User: How does a binder grip a site where exposed nonpolar helical side chains lie among charged and polar groups? The target is a bacterial SnoaL-like domain-containing protein, and the binder is a 92-residue minibinder.

Target: MTAPTPARPAVVEAWHRVVEHRDLAALDALVADDAVFSSPAVFTPQEGKPKVLAYLGAALNVFDGTGFRYVEEWYGDRSAVLEFATELDGIHVNGIDLIHWNDRDQITSFKVMVRPVKGLQALIPLMAAQLSQS

Starting binder: SRIMRQFEEVFSRIDNLIAEYKKLTSPRGKELLSDLKNFRKFAKAALKTYKKIEKNGKDKNGDEAIELIKLFNELALDVLDEAQAALDELQQ

Predicted structure:
Amino acid sequence: MTAPTPARPAVVEAWHRVVEHRDLAALDALVADDAVFSSPAVFTPQEGKPKVLAYLGAALNVFDGTGFRYVEEWYGDRSAVLEFATELDGIHVNGIDLIHWNDRDQITSFKVMVRPVKGLQALIPLMAAQLSQS
Amino acid sequence: SRIMRQFEEVFSRIDNLIAEYKKLTSPRGKELLSDLKNFRKFAKAALKTYKKIEKNGKDKNGDEAIELIKLFNELALDVLDEAQAALDELQQ
Repeated sequence: MTAPTPARPAVVEAWHRVVEHRDLAALDALVADDAVFSSPAVFTPQEGKPKVLAYLGAALNVFDGTGFRYVEEWYGDRSAVLEFATELDGIHVNGIDLIHWNDRDQITSFKVMVRPVKGLQALIPLMAAQLSQS
Repeated sequence: SRIMRQFEEVFSRIDNLIAEYKKLTSPRGKELLSDLKNFRKFAKAALKTYKKIEKNGKDKNGDEAIELIKLFNELALDVLDEAQAALDELQQ
């Protein structure tokens, strides 16, 4: 990994550790009680920490073993965009995680956008399966 | 149920399209056949999840899973319409 010119925010570093180690306790600590998750598939945001943990936990399970990687990152004052790529059963999935956090370094918003349509279509049933397992 | 009727329609249409695409020998036809077979795998995963929820009842995230399954089936109809259009062109 090349070091980026701007320093990676602590929240982004913590998120990377969650993804790399699938550390659900660290994820719990990183998410604010009033956080919101915005799915790439469904219009209505999922409000509250339990919903956010359910969606992010499901995504971690879906992408485990799929070659998931972050390919580029951009940082704001308390926000970041993390571009990712992966493959689901041979189907390319490329997207972004748009993350906001508060002044206590807790994630308050996690929004995912995905391309291409075929990638989103492959992701939907796999997320449904993971959410149904809770 | 409405969701089960949607799955029945999706699988009926995809199996019919697969049968027709198998008759094609062009590289484009073979590529689209491969795409349809992959799509069928994802449809089967969605159906399996739906049947599990029907049998065991919803847990705390079951409403969200059902919402995704409904969306998958709606998008599936568009995918199958496009596959039919491509088949019609390849058979001209």

Expert: It has to cover nonpolar surface without stranding polar groups away from water. Here binder helices 2 and 3 lie against target I124, P125, M127 and A128, while binder D35 and E64 form salt bridges with target K118 and K51, respectively. All structures and mutation effects are computed predictions, not measurements.

User: Each round mutates the best design so far, the parent sequence. What does F42V/L75M do?

Expert: It is predicted to destabilize the complex. On helix 2, valine keeps target A122 and P125 but loses the ring's reach to I91 and L126. On helix 3, M75 gains packing and a backbone hydrogen bond with target Q121. Neither mutation can be blamed separately.

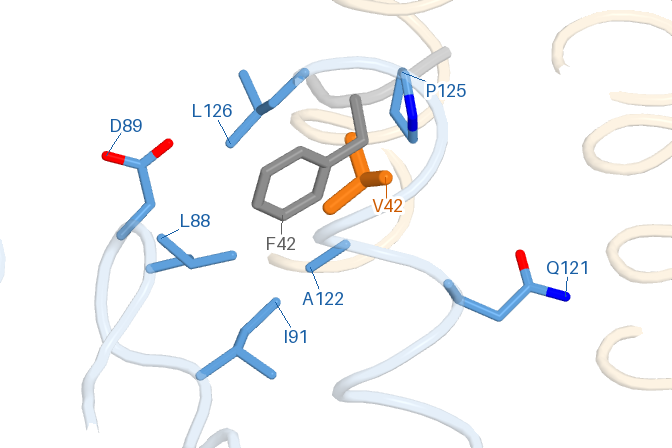
F42V near target I91, A122, P125 and L126, with the old side chain gray, the new one orange and target residues blue. In every panel, a dashed line is a polar contact in that particular model; the description keeps to bonds found in a majority of the models.

User: And N61Y/A65N?

Expert: The modelled interface deteriorates sharply, and the binder has no reliable placement. Its loop residue N61 lay against target L131, and A65 on helix 3 against target A128 and S132. Alanine's snug position may leave little room for an amide.

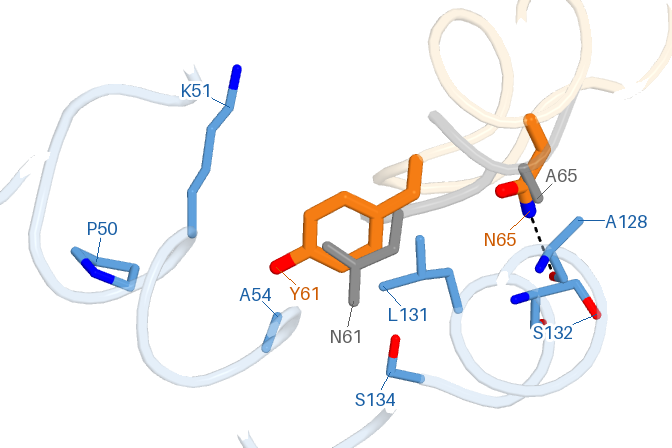
N61Y/A65N beside target A128, L131 and S132.

User: What about E64Q/V79N on helix 3?

Expert: It is computed to be neutral, so the parent sequence stays. Glutamine loses the salt bridge to target K51 but still meets Y55, while binder N79 gains a hydrogen bond to target Q121. These changes may cancel, or both may matter little.

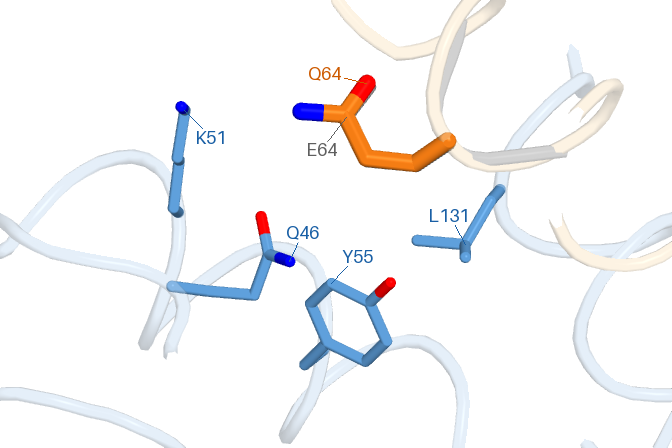
E64Q near target K51 and Y55.

User: How does L68P/F72I fare?

Expert: It is predicted to destabilize the complex greatly, leaving the arrangement uncertain. Binder L68 covered target I124, M127 and A128, and binder F72 met target P125. Proline lacks a backbone NH and probably distorts helix 3.

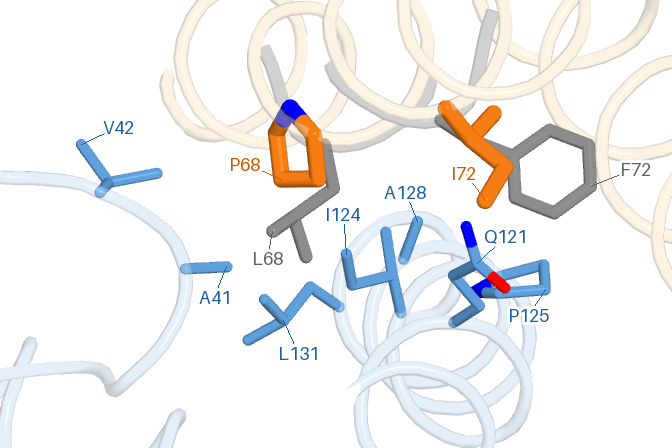
L68P/F72I facing target I124, P125 and A128.

User: And N61T/A65I/L75N?

Expert: This is computed to be unfavorable, with no dependable new contacts to inspect. Branched isoleucine may crowd target A128 and S132, though the round also replaces the loop asparagine and puts a polar group near target I124.

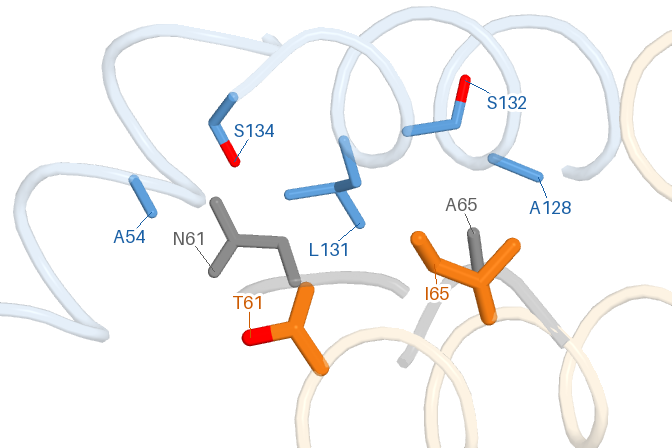
N61T/A65I near target A128, L131 and S132.

User: What follows from E67L/L68V/F72L?

Expert: The modelled interface deteriorates greatly, and docking becomes uncertain. Binder E67 rested on target V42, while the other two positions covered the target's nonpolar helix. All the replacements are hydrophobic, so reach and shape probably matter too.

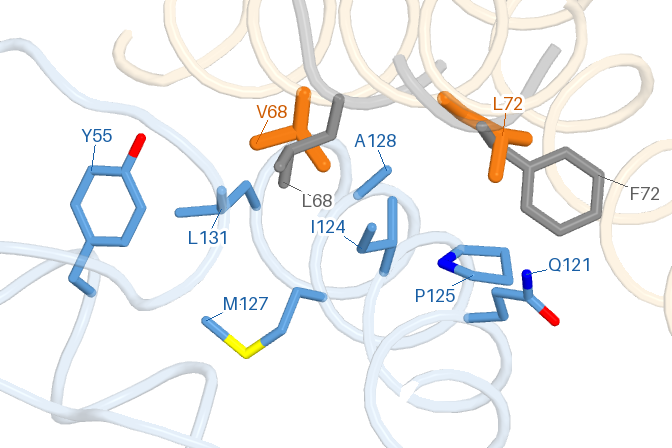
L68V/F72L opposite target I124, P125, M127 and A128.

User: What about A65N/E67W?

Expert: It is computed to be strongly unfavorable, again without a trustworthy placement. A65N is shared with an earlier large loss, suggesting crowding at target A128, but bulky tryptophan near target V42 could contribute.

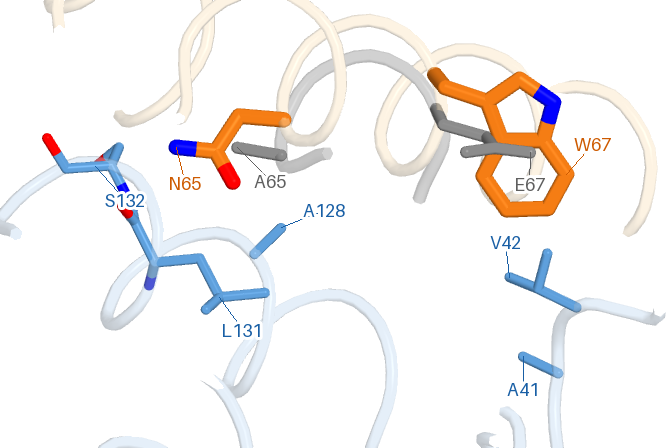
A65N/E67W near target V42, A128 and S132.

User: And F39L/L71G?

Expert: This is predicted to stabilize the complex greatly, and both mutations enter the parent sequence. On helix 2, L39 reaches target Q121, whereas phenylalanine had no consistent partner. On helix 3, glycine gives up leucine's packing against target A41 and I124, only grazing A41.

Elsewhere, binder A46 and I69 gain target P125 and A128, respectively, binder F42 trades target P125 for Q121, and binder L68 loses target I124. Removing bulk may let the helices settle differently, although neither mutation is tested alone.

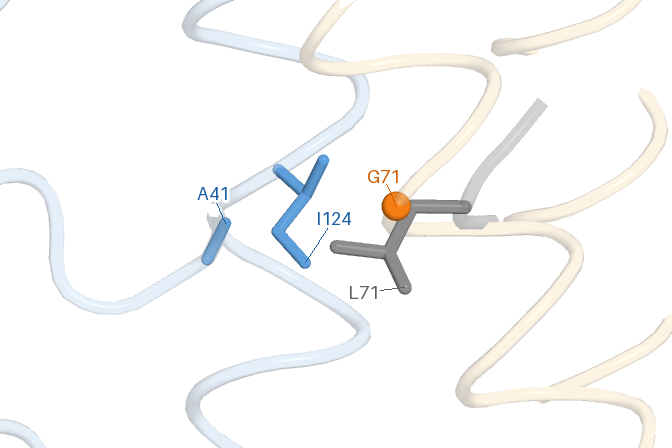
L71G beside target A41 and I124.

User: What does N38L/N61F/L75F do?

Expert: The modelled interface deteriorates markedly. On helix 2, L38 gains packing against target I91. Binder F61 spreads over target P50, A54 and L131 but loses the hydrogen bond to S134, and binder F75 loses leucine's contact with target L120. Those losses may outweigh the added coverage.

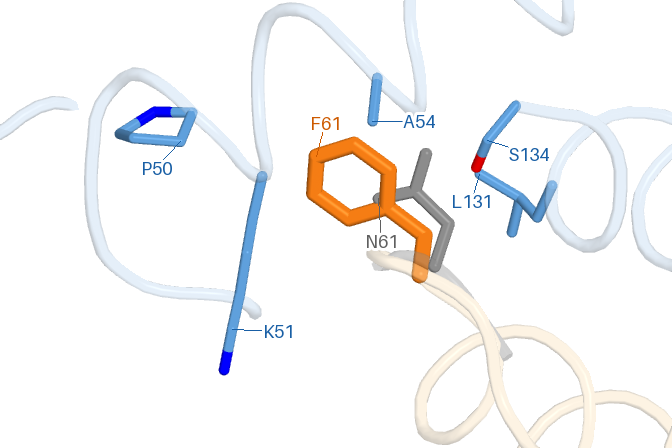
N61F among target P50, A54, L131 and S134.

User: How about N61H/L68F?

Expert: It is predicted to destabilize the complex substantially. Histidine keeps target L131 but drops the S134 hydrogen bond. Phenylalanine adds target S39, A41 and I124 to leucine's partners, so touching more residues need not mean fitting better.

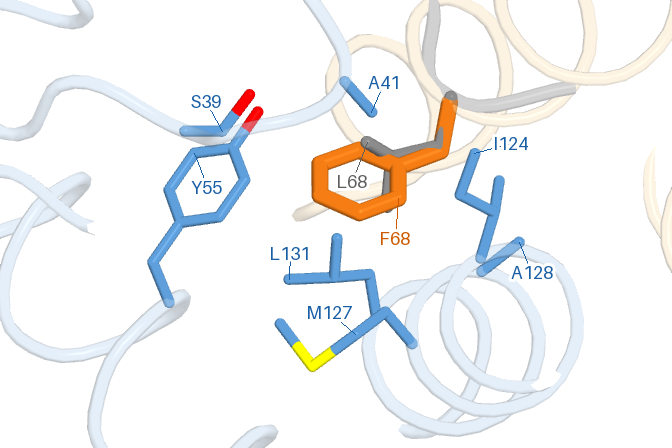
L68F among target S39, A41, Y55, I124 and M127.

User: And F42I/N61Y/I69V?

Expert: That is computed to be unfavorable. Binder I42 adds target P125, and tyrosine hydrogen-bonds to the target P50 backbone in place of S134. On helix 3, the shorter V69 only brushes target A128. The altered loop bond or looser packing could be responsible.

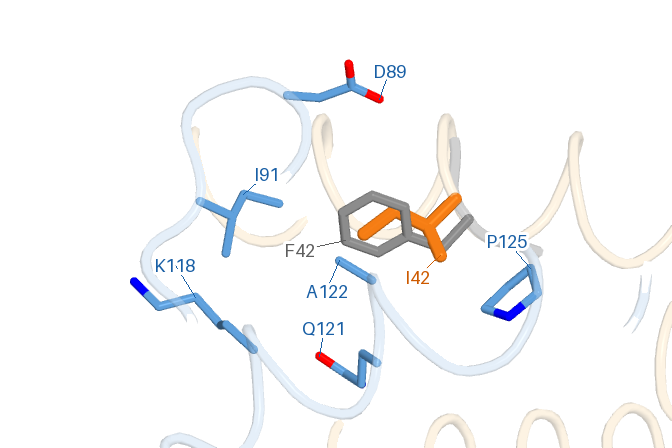
F42I beside target Q121, A122 and P125.

User: What happens with F42Q/N61L/F72T?

Expert: The modelled interface deteriorates severely. Glutamine retains target Q121 and A122, but leucine exchanges target L131 and S134 for A54. Threonine scarcely reaches target Q121, I124 and P125, which the ring covered, plausibly leaving that patch poorly buried.

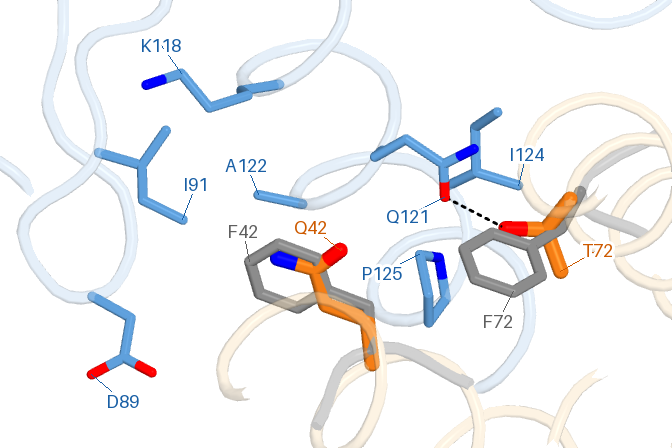
F42Q/F72T facing target Q121, A122, I124 and P125.

User: And N61V/A65L?

Expert: It is computed to be highly unfavorable. Valine loses the loop's hold on target L131 and S134. Leucine adds target L131, but binder A46, I53 and I69 lose their packing, as though extra bulk at 65 wedges the proteins apart.

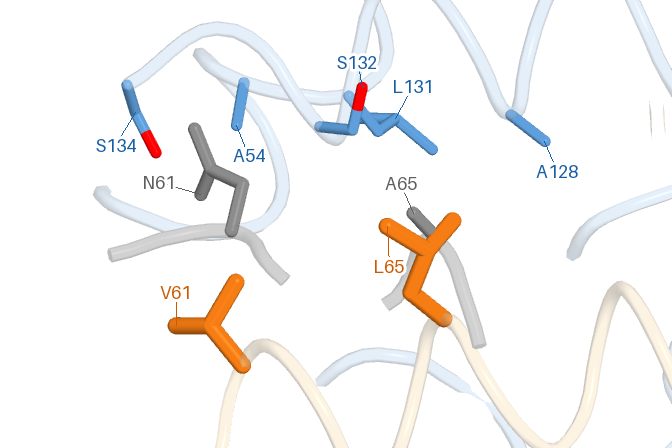
N61V/A65L near target A128, L131, S132 and S134.

User: What about F42S/D59G/E64L?

Expert: The modelled interface improves, and all three join the parent sequence. Glutamate touched target Y55, whereas leucine packs against target K51, Y55 and L131, a pocket that plausibly suits an uncharged hydrocarbon. Serine only skims target Q121 and A122, where the ring packed, and glycine drops the loop aspartate's faint contacts with the target's C-terminus. The credit cannot be divided among them.

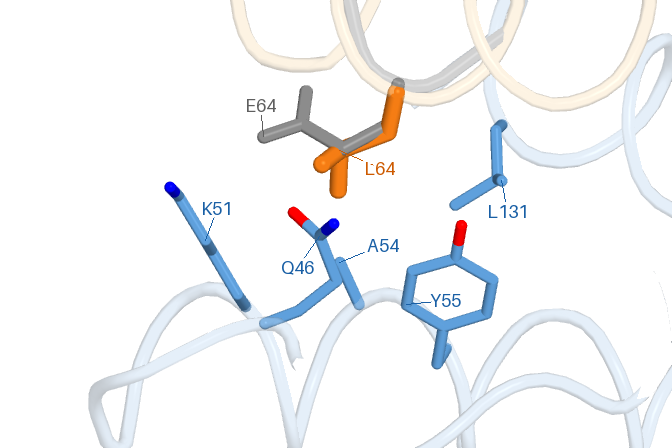
E64L among target K51, Y55 and L131.

User: How does L47A/K51R/V79Y fare?

Expert: The modelled interface is essentially unchanged, so these are not carried forward. Binder positions 47 and 51 on helix 2 make no lasting target contact before or after, and tyrosine, like valine, merely grazes target Q121.

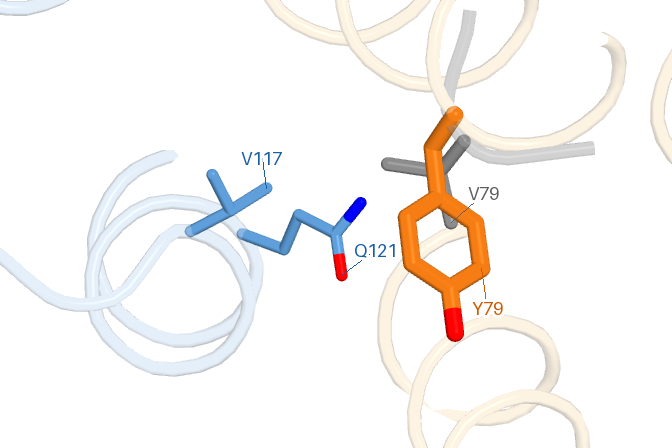
V79Y near target V117 and Q121.

User: And T49E/L68F?

Expert: This is predicted to destabilize the complex strongly. On helix 2, glutamate trades threonine's contact with target A128 for A129 and a hydrogen bond to S132. Phenylalanine again reaches target S39 and A41, this time losing A128. Both rounds containing L68F fare much worse, suggesting the ring is too large, though neither isolates it.

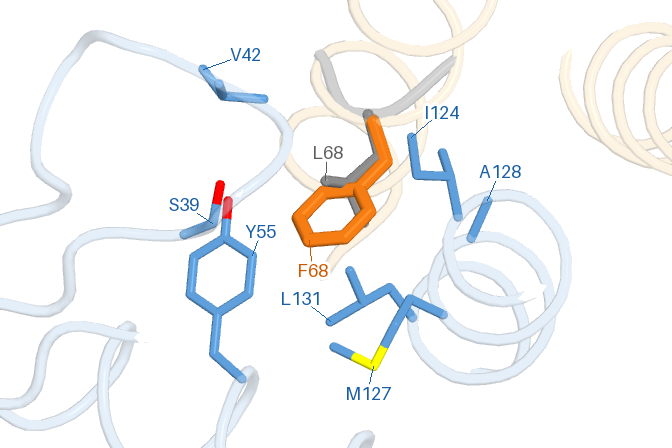
L68F near target S39, Y55, M127 and A128.

User: Which design ranks best overall?

Expert: The one carrying F39L/F42S/D59G/E64L/L71G, which is computed to be far more favorable than the start and has a confidently predicted interface.

Its sequence: SRIMRQFEEVFSRIDNLIAEYKKLTSPRGKELLSDLKNLRKSAKAALKTYKKIEKNGKGKNGDLAIELIKGFNELALDVLDEAQAALDELQQ

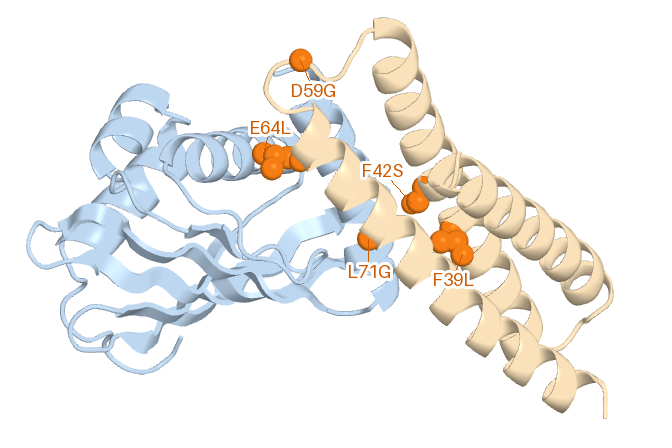
The whole complex, with the target pale blue, the binder pale orange and the side chains changed by F39L/F42S/D59G/E64L/L71G as orange spheres.

User: So what does this target want from a binder?

Expert: The predictions favor a closely fitted nonpolar face on helix 3: leucines at 64 and 68 against target Y55 and L131, alanine at 65 and isoleucine at 69 against target A128, phenylalanine at 72 over target I124 and P125, and leucine at 75 by target V117 and L120. On helix 2, L39, A46, T49 and I53 follow the same target helix.

Around that core, the favored design pairs binder D35 and K41 with target K118 and D89, and hydrogen-bonds binder N61 to target S134. Small residues are accommodated at binder positions 42 and 71.

Because mutations come in groups, single-position preferences remain inferences. Within that limit, the predictions favor binders that avoid replacing N61, enlarging A65, shrinking F72, or exchanging L68 for proline, valine or phenylalanine.